# A nanobody against Group-specific protein

The nanobody covered a mostly helical surface of Group-specific protein, where aromatic and aliphatic side chains lay beside a loop bearing an acidic residue.

Target sequence: MQTVEDYLSFLHTKGFKLSEEAQGFIMFGQGYTGASDGIVNAAIEATIKHQLQFDGSYFVALLERLKEEEITDKKSAKAFMRKLQA

Starting nanobody: QVQLQESGGGLVQAGGSLRLSCTTSGFTFSTSTLSWFRQAPGEEREFVGAIIVRLGLADYADSVKGRFTISRDNAKNTFYLQMNSLKTEDTAVYYCAKKKNPLGSRYNLSNYYWGQGTQVTVSS

In silico complex, binder last:
Amino acid sequence: MQTVEDYLSFLHTKGFKLSEEAQGFIMFGQGYTGASDGIVNAAIEATIKHQLQFDGSYFVALLERLKEEEITDKKSAKAFMRKLQA
Amino acid sequence: QVQLQESGGGLVQAGGSLRLSCTTSGFTFSTSTLSWFRQAPGEEREFVGAIIVRLGLADYADSVKGRFTISRDNAKNTFYLQMNSLKTEDTAVYYCAKKKNPLGSRYNLSNYYWGQGTQVTVSS
């Protein structure tokens, strides 16, 4: 169970140093959609896996789609995003 | 029918500035993700930057960060590319574009509606 801050630090240790712009997209997207830290972290991971880098507009679109689908738990979010990316 | 039209291209000296405009119609501007791409002769179209119109949030390719800025004017259904500190490497046809599937890859060129392009030539 990680906060967004903890997850970003973890990514940095794995060589994914997100820019100030990327962090701005993450913070704004979370506030805009009301997504929990778990949902946001799952969406960051899915974005990086799909794009092989952080894509802010893709990330925000994922959060918006999860909100539209009324998905509020991390497990369901991961399953849904896995289906979108298959 | 989705339409995008670029304007403002031209010849400019290195170190100079130029502002491109993209006027749009046929879709809801405020809920779109809109992008700038460019293509130099003999190369693939290259992502320059994108803006989430509703949020006013933009990101950029590494090669243009700090020099280029994307903005929008909701009242005019228009978004802009402000290009500063231009280099000869920036010479290209610039296209504005609208993502078809917001969850598609930004680098999948078939995932966009395209404008006609405007030439930007940066002379030394």

All structures and binding effects described here were predicted by computation, and none was measured. Residues are numbered sequentially along each chain, not by an antibody scheme.

At the start, the binder's CDR2 lay across target F25, F28, Y32 and V60. Its CDR3 reached a hydrophobic patch around target Y58 and the loop carrying target Q53 and D55. A script chose the substitutions, and each variant was built on and compared with the best design so far, called the reference.

## 1. R54→Q/L55→T/K99→R

The variant R54→Q/L55→T/K99→R ranked lower than the starting design. Binder R54 had hydrogen-bonded to target Y32, L55 had rested against target F28 and Y32, and K99 had been peripheral. The variant could not be placed reliably, so a poorer fit to those rings was only a possible cause.

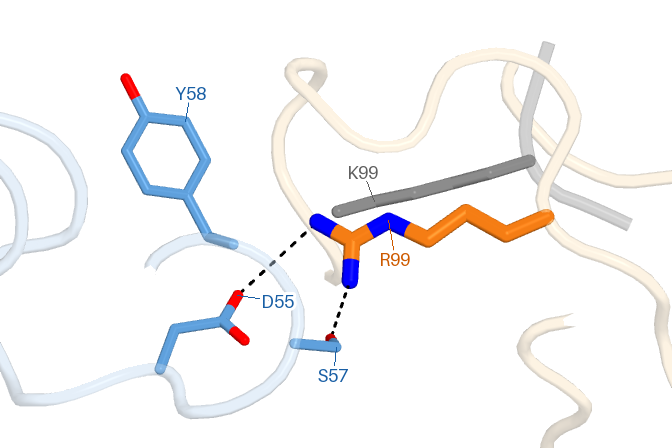
Binder K99→R near target D55, S57 and Y58, with the old side chain gray, the new one orange and target residues blue. These views use one predicted model apiece and draw its polar contacts as dashes; the description keeps to bonds found in a majority of the models.

## 2. T33→S/D59→A/R106→T

Together, T33→S/D59→A/R106→T were predicted to destabilize the complex. Replacing binder D59 removed a like charge near target D55 but also a contact with target F25, while threonine could not keep R106's salt bridge to target D55. These losses may have dominated, though no dependable structure emerged.

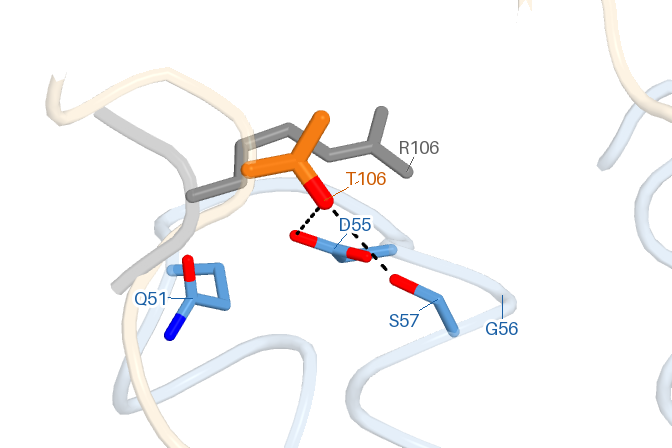
Binder R106→T near target Q51, D55 and S57.

## 3. T33→N/A58→W/L103→Y

With T33→N/A58→W/L103→Y, the modelled interaction got weaker. Binder L103 had nestled among target Y58, A61, L62 and L84, whereas T33 and A58 had only grazed the surface. Tyrosine may have been too bulky for that patch, but the binding geometry was uncertain.

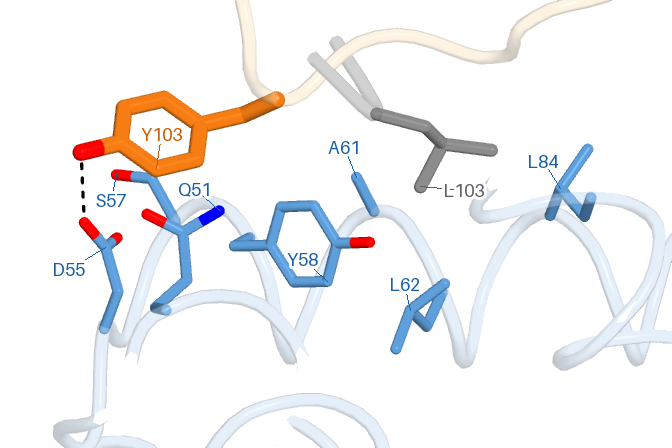
Binder L103→Y near target Y58, A61, L62 and L84.

## 4. G104→Y/R106→Y/Y107→R

The CDR3 substitutions G104→Y/R106→Y/Y107→R were inferior by the score. They removed the side chains that had formed a salt bridge with target D55 and a hydrogen bond with target Q53. An arginine one position along apparently did not compensate, although its placement was unresolved.

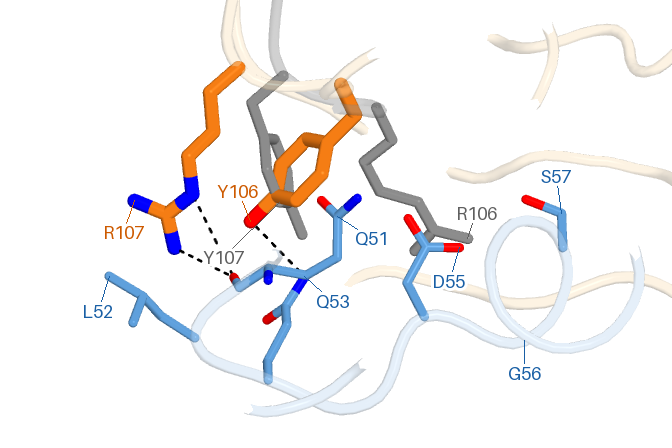
Binder R106→Y/Y107→R near target Q53 and D55.

## 5. I52→Q/D59→R/G104→Y

Combining I52→Q/D59→R/G104→Y was expected to reduce affinity. Binder I52 had sat against target F25, S57 and V60, and D59 against target F25. Arginine might have complemented nearby target D55, but no trustworthy model showed whether it did, or which substitution was costly.

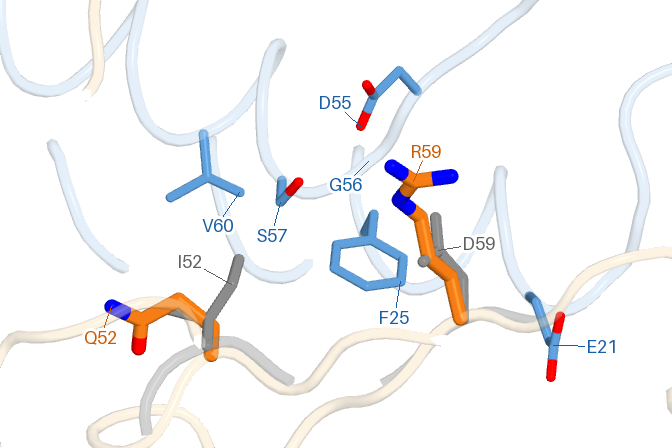
Binder D59→R/I52→Q near target F25, D55 and V60, with the variant laid onto the earlier design's pose.

## 6. P102→L/L103→D

The pair P102→L/L103→D ranked lower. Binder P102 had only skimmed target Y58 and A61, while L103 had occupied the hydrophobic patch there. Burying a carboxylate is generally costly, which offered a plausible reason in the absence of a reliable structure.

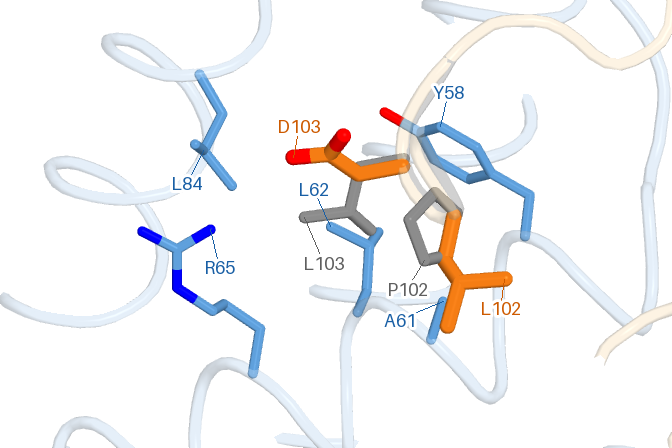
Binder L103→D/P102→L near target Y58, A61 and L62, with the variant laid onto the earlier design's pose.

## 7. A58→Y

Alone, A58→Y weakened the modelled interaction, leaving the starting design as the reference. Binder A58 had made only glancing contact with target E21 and F25. The variant's position was uncertain, and the contacts did not explain the loss.

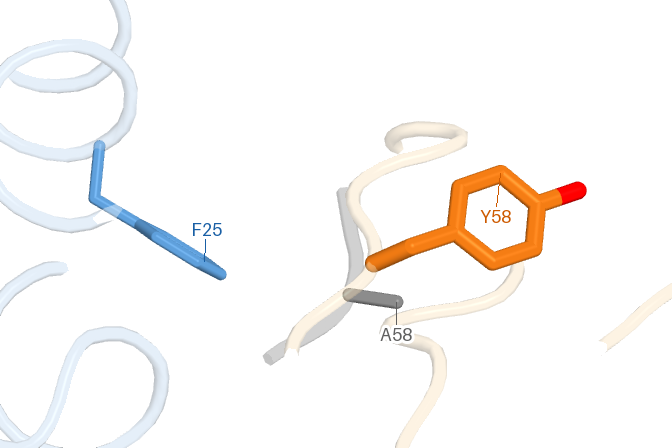
Binder A58→Y near target F25.

## 8. L57→N/S105→N

The variant L57→N/S105→N ranked far higher and became the reference. Binder N57 kept contact with target F25 but not F28, and binder L55 traded target F28 for V60. Binder N105, like the serine, only brushed target H50 and Q51. These small shifts did not explain so large a gain, and neither substitution could be credited alone.

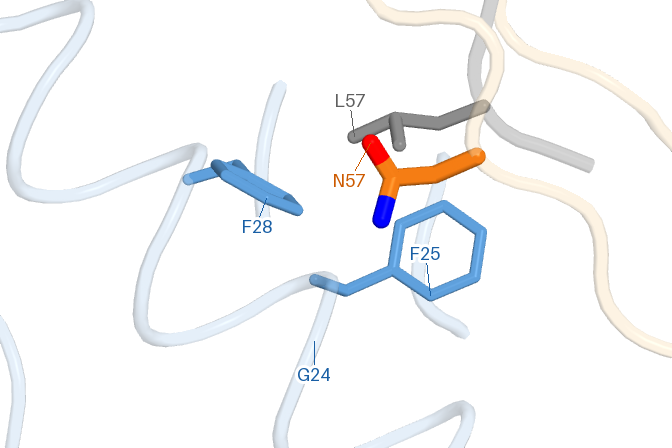
Binder L57→N near target G24, F25 and F28.

## 9. A58→W/D59→H/P102→W

Introducing A58→W/D59→H/P102→W was predicted to destabilize the complex severely. Tryptophans replaced two marginal binder residues, and histidine replaced the aspartate beside target F25. No convincing arrangement was found, perhaps because the large rings crowded the rim of the interface.

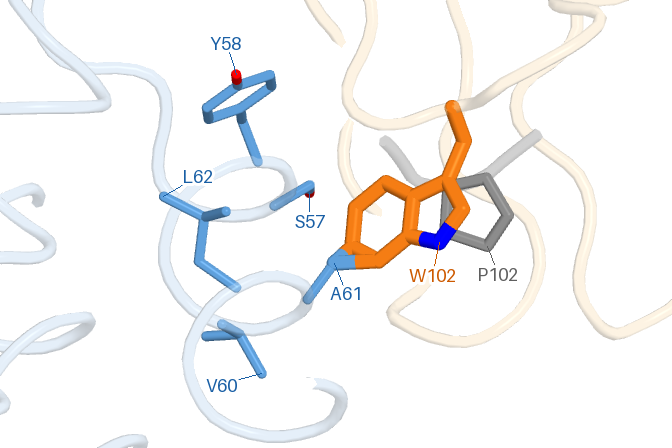
Binder P102→W near target Y58, V60 and A61.

## 10. I52→S

The single substitution I52→S was superior by the score and was carried forward. Serine gave up isoleucine's close fit against target F25, S57 and V60. However, binder L55 regained target F28, and binder K99 formed a salt bridge with target D55. The smaller residue may have let the loops settle differently.

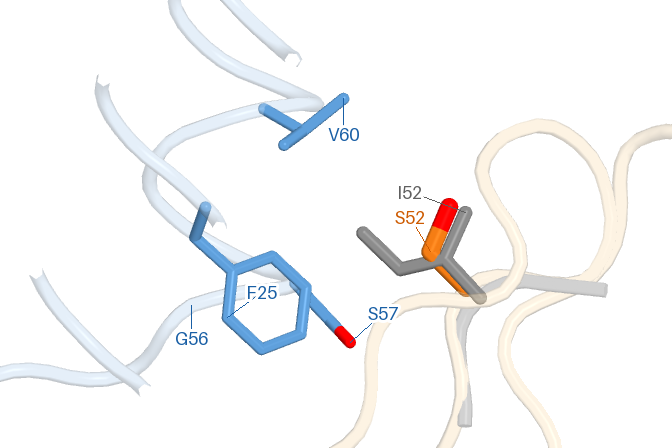
Binder I52→S near target F25, S57 and V60.

## 11. L55→Y/D59→R

The modelled interaction got much weaker with L55→Y/D59→R. Binder R59 gained a salt bridge to target D55 and a hydrogen bond to target S57, but the nanobody shifted. Binder Y55 met target F25, F28 and S57, abandoning leucine's contacts with target Y32 and V60. Binder T33, R54 and N57 also lost packing, which new CDR3 hydrogen bonds apparently could not offset.

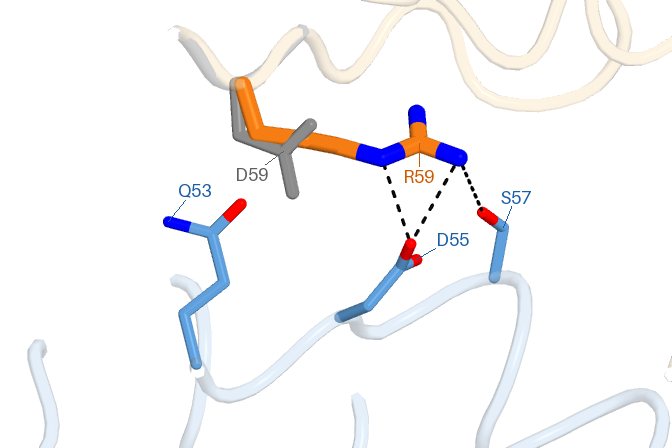
Binder D59→R near target Q53, D55 and S57, with the old binder laid onto the new pose.

## 12. L55→G/N57→L/N111→D

The combination L55→G/N57→L/N111→D ranked far lower. Glycine removed the side chain that had covered target F28, Y32 and V60, and it may have loosened CDR2. Binder N111 had made no lasting target contact. The new model was too uncertain to locate the cause.

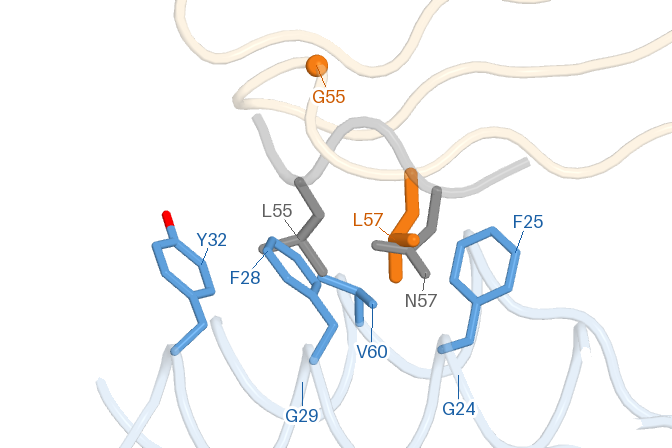
Binder N57→L/L55→G near target F25, F28, Y32 and V60.

## 13. L55→T/N57→Y/Y107→N

A large reduction in affinity was expected from L55→T/N57→Y/Y107→N. The substitutions altered both the CDR2 face against target F25, F28 and Y32 and the tyrosine hydrogen-bonded to target Q53. Either disturbance could have mattered, and no clear binding mode emerged.

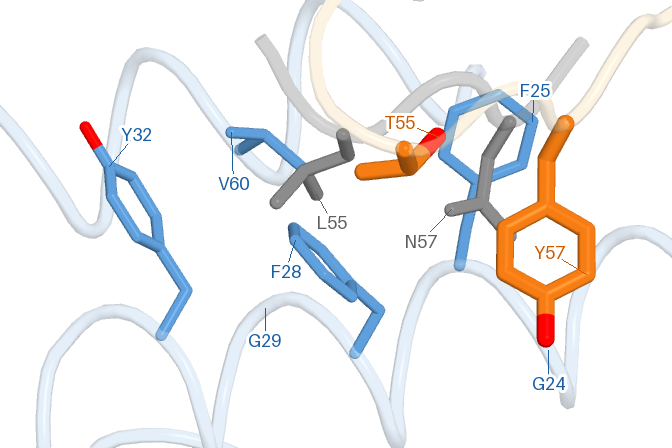
Binder N57→Y/L55→T near target F25, F28 and Y32.

## 14. S52→I/N57→L/S110→D

By the score, S52→I/N57→L/S110→D was far inferior. It restored the starting CDR2 over target F25 and F28 and added a charge at a position with no persistent target contact. Undoing the earlier CDR2 changes may have been responsible, but the complex was poorly defined and the aspartate could not be ruled out.

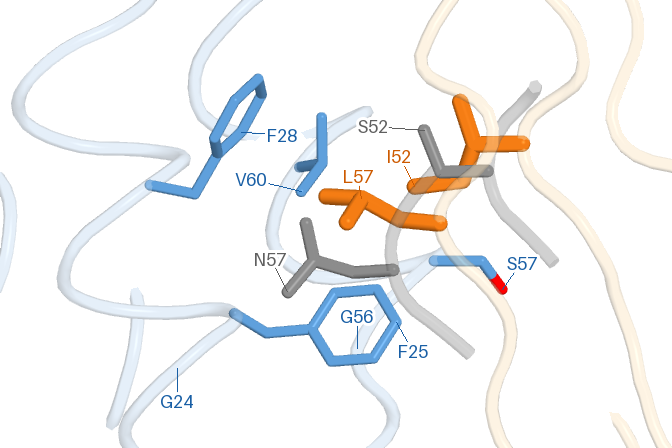
Binder S52→I/N57→L near target F25, F28 and V60.

## 15. L55→P

On its own, L55→P was predicted to destabilize the complex greatly. Binder L55 had spanned target F28, Y32 and V60. Proline has a shorter reach and restricts the backbone, so alongside binder S52 and N57 it may have left too little hydrophobic contact. The variant's placement remained doubtful.

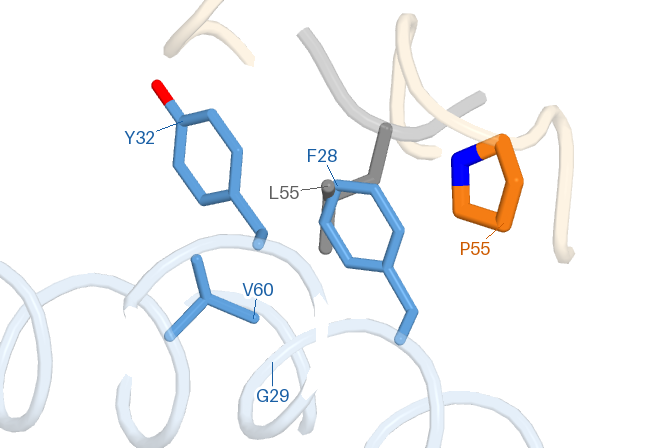
Binder L55→P near target F28, Y32 and V60.

## 16. R54→S/N105→Q

The pair R54→S/N105→Q ranked much lower. In the reference, binder R54 had formed a hydrogen bond with target Y32 and a salt bridge with target E64. Serine still touched Y32 and hydrogen-bonded to E64, while binder Q105 gained packing and a backbone hydrogen bond at target H50. Losing the arginine's interactions probably outweighed those additions.

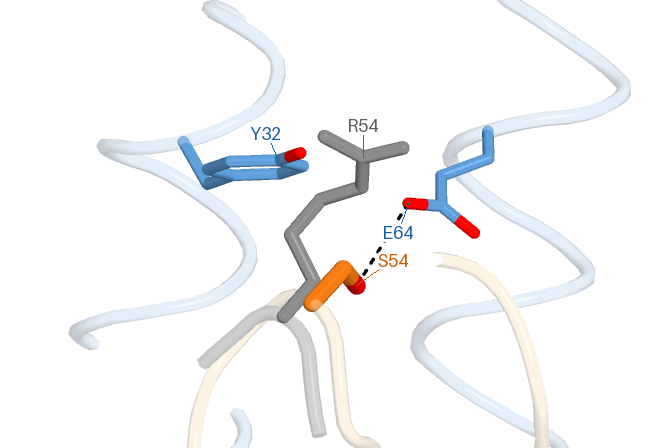
Binder R54→S near target Y32 and E64.

## 17. S52→L/L55→P/N57→L

With S52→L/L55→P/N57→L, the modelled interaction got far stronger, and the variant became the reference. Binder L52 fitted against target F25, F28, S57 and V60, and L57 lay over target F25 and F28. Binder P55 kept only target F28, which binder R54 now also reached. Proline had ranked far lower alone, so the leucines may have supplied the coverage it lacked.

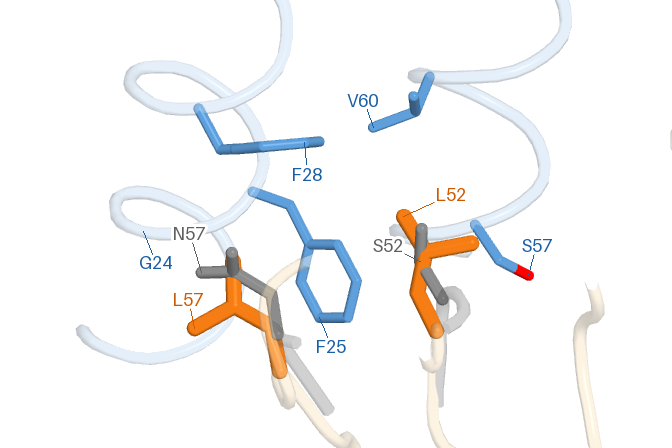
Binder S52→L/N57→L near target F25, F28, S57 and V60.

## The resulting design

Best design overall: QVQLQESGGGLVQAGGSLRLSCTTSGFTFSTSTLSWFRQAPGEEREFVGAILVRPGLADYADSVKGRFTISRDNAKNTFYLQMNSLKTEDTAVYYCAKKKNPLGNRYNLSNYYWGQGTQVTVSS

This design differed from the start by I52→L/L55→P/S105→N. It ranked far higher, and its interface was predicted with confidence.

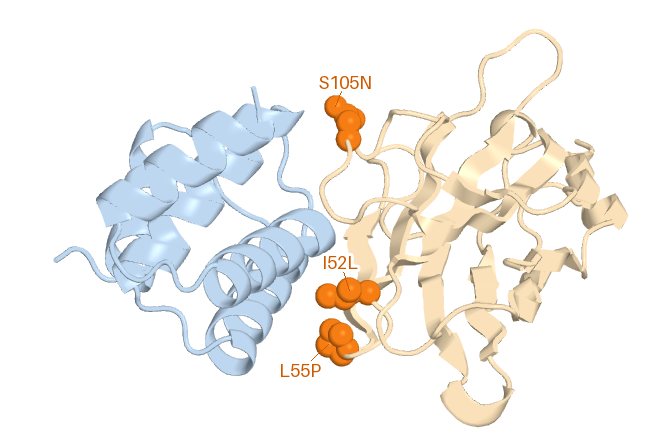
The whole final complex, with the target pale blue, the binder pale orange and side chains that differ from the start as orange spheres.

## What the target wants from a binder

The predictions favored a largely hydrophobic CDR2 face over target F25, F28 and V60, best supplied by binder L52, P55 and L57 together. These positions appeared interdependent: polar S52 and N57 had served in improved designs containing L55, and proline was favored only alongside both leucines.

They also favored keeping binder R54 against target Y32, and an aliphatic L103 among target Y58, A61, L62, R65 and L84. Positive side chains at binder 99 and 106 paired with target D55. Binder D59 hydrogen-bonded to the backbone of target G56 despite the nearby like charge. None of these positions was varied alone, so their roles remained inferences.

The predictions disfavored a large aromatic residue at binder 58 and an isolated proline at 55. Combinations that replaced binder R54, D59, L103 or R106 also ranked lower, even in cases where they added hydrogen bonds or a salt bridge.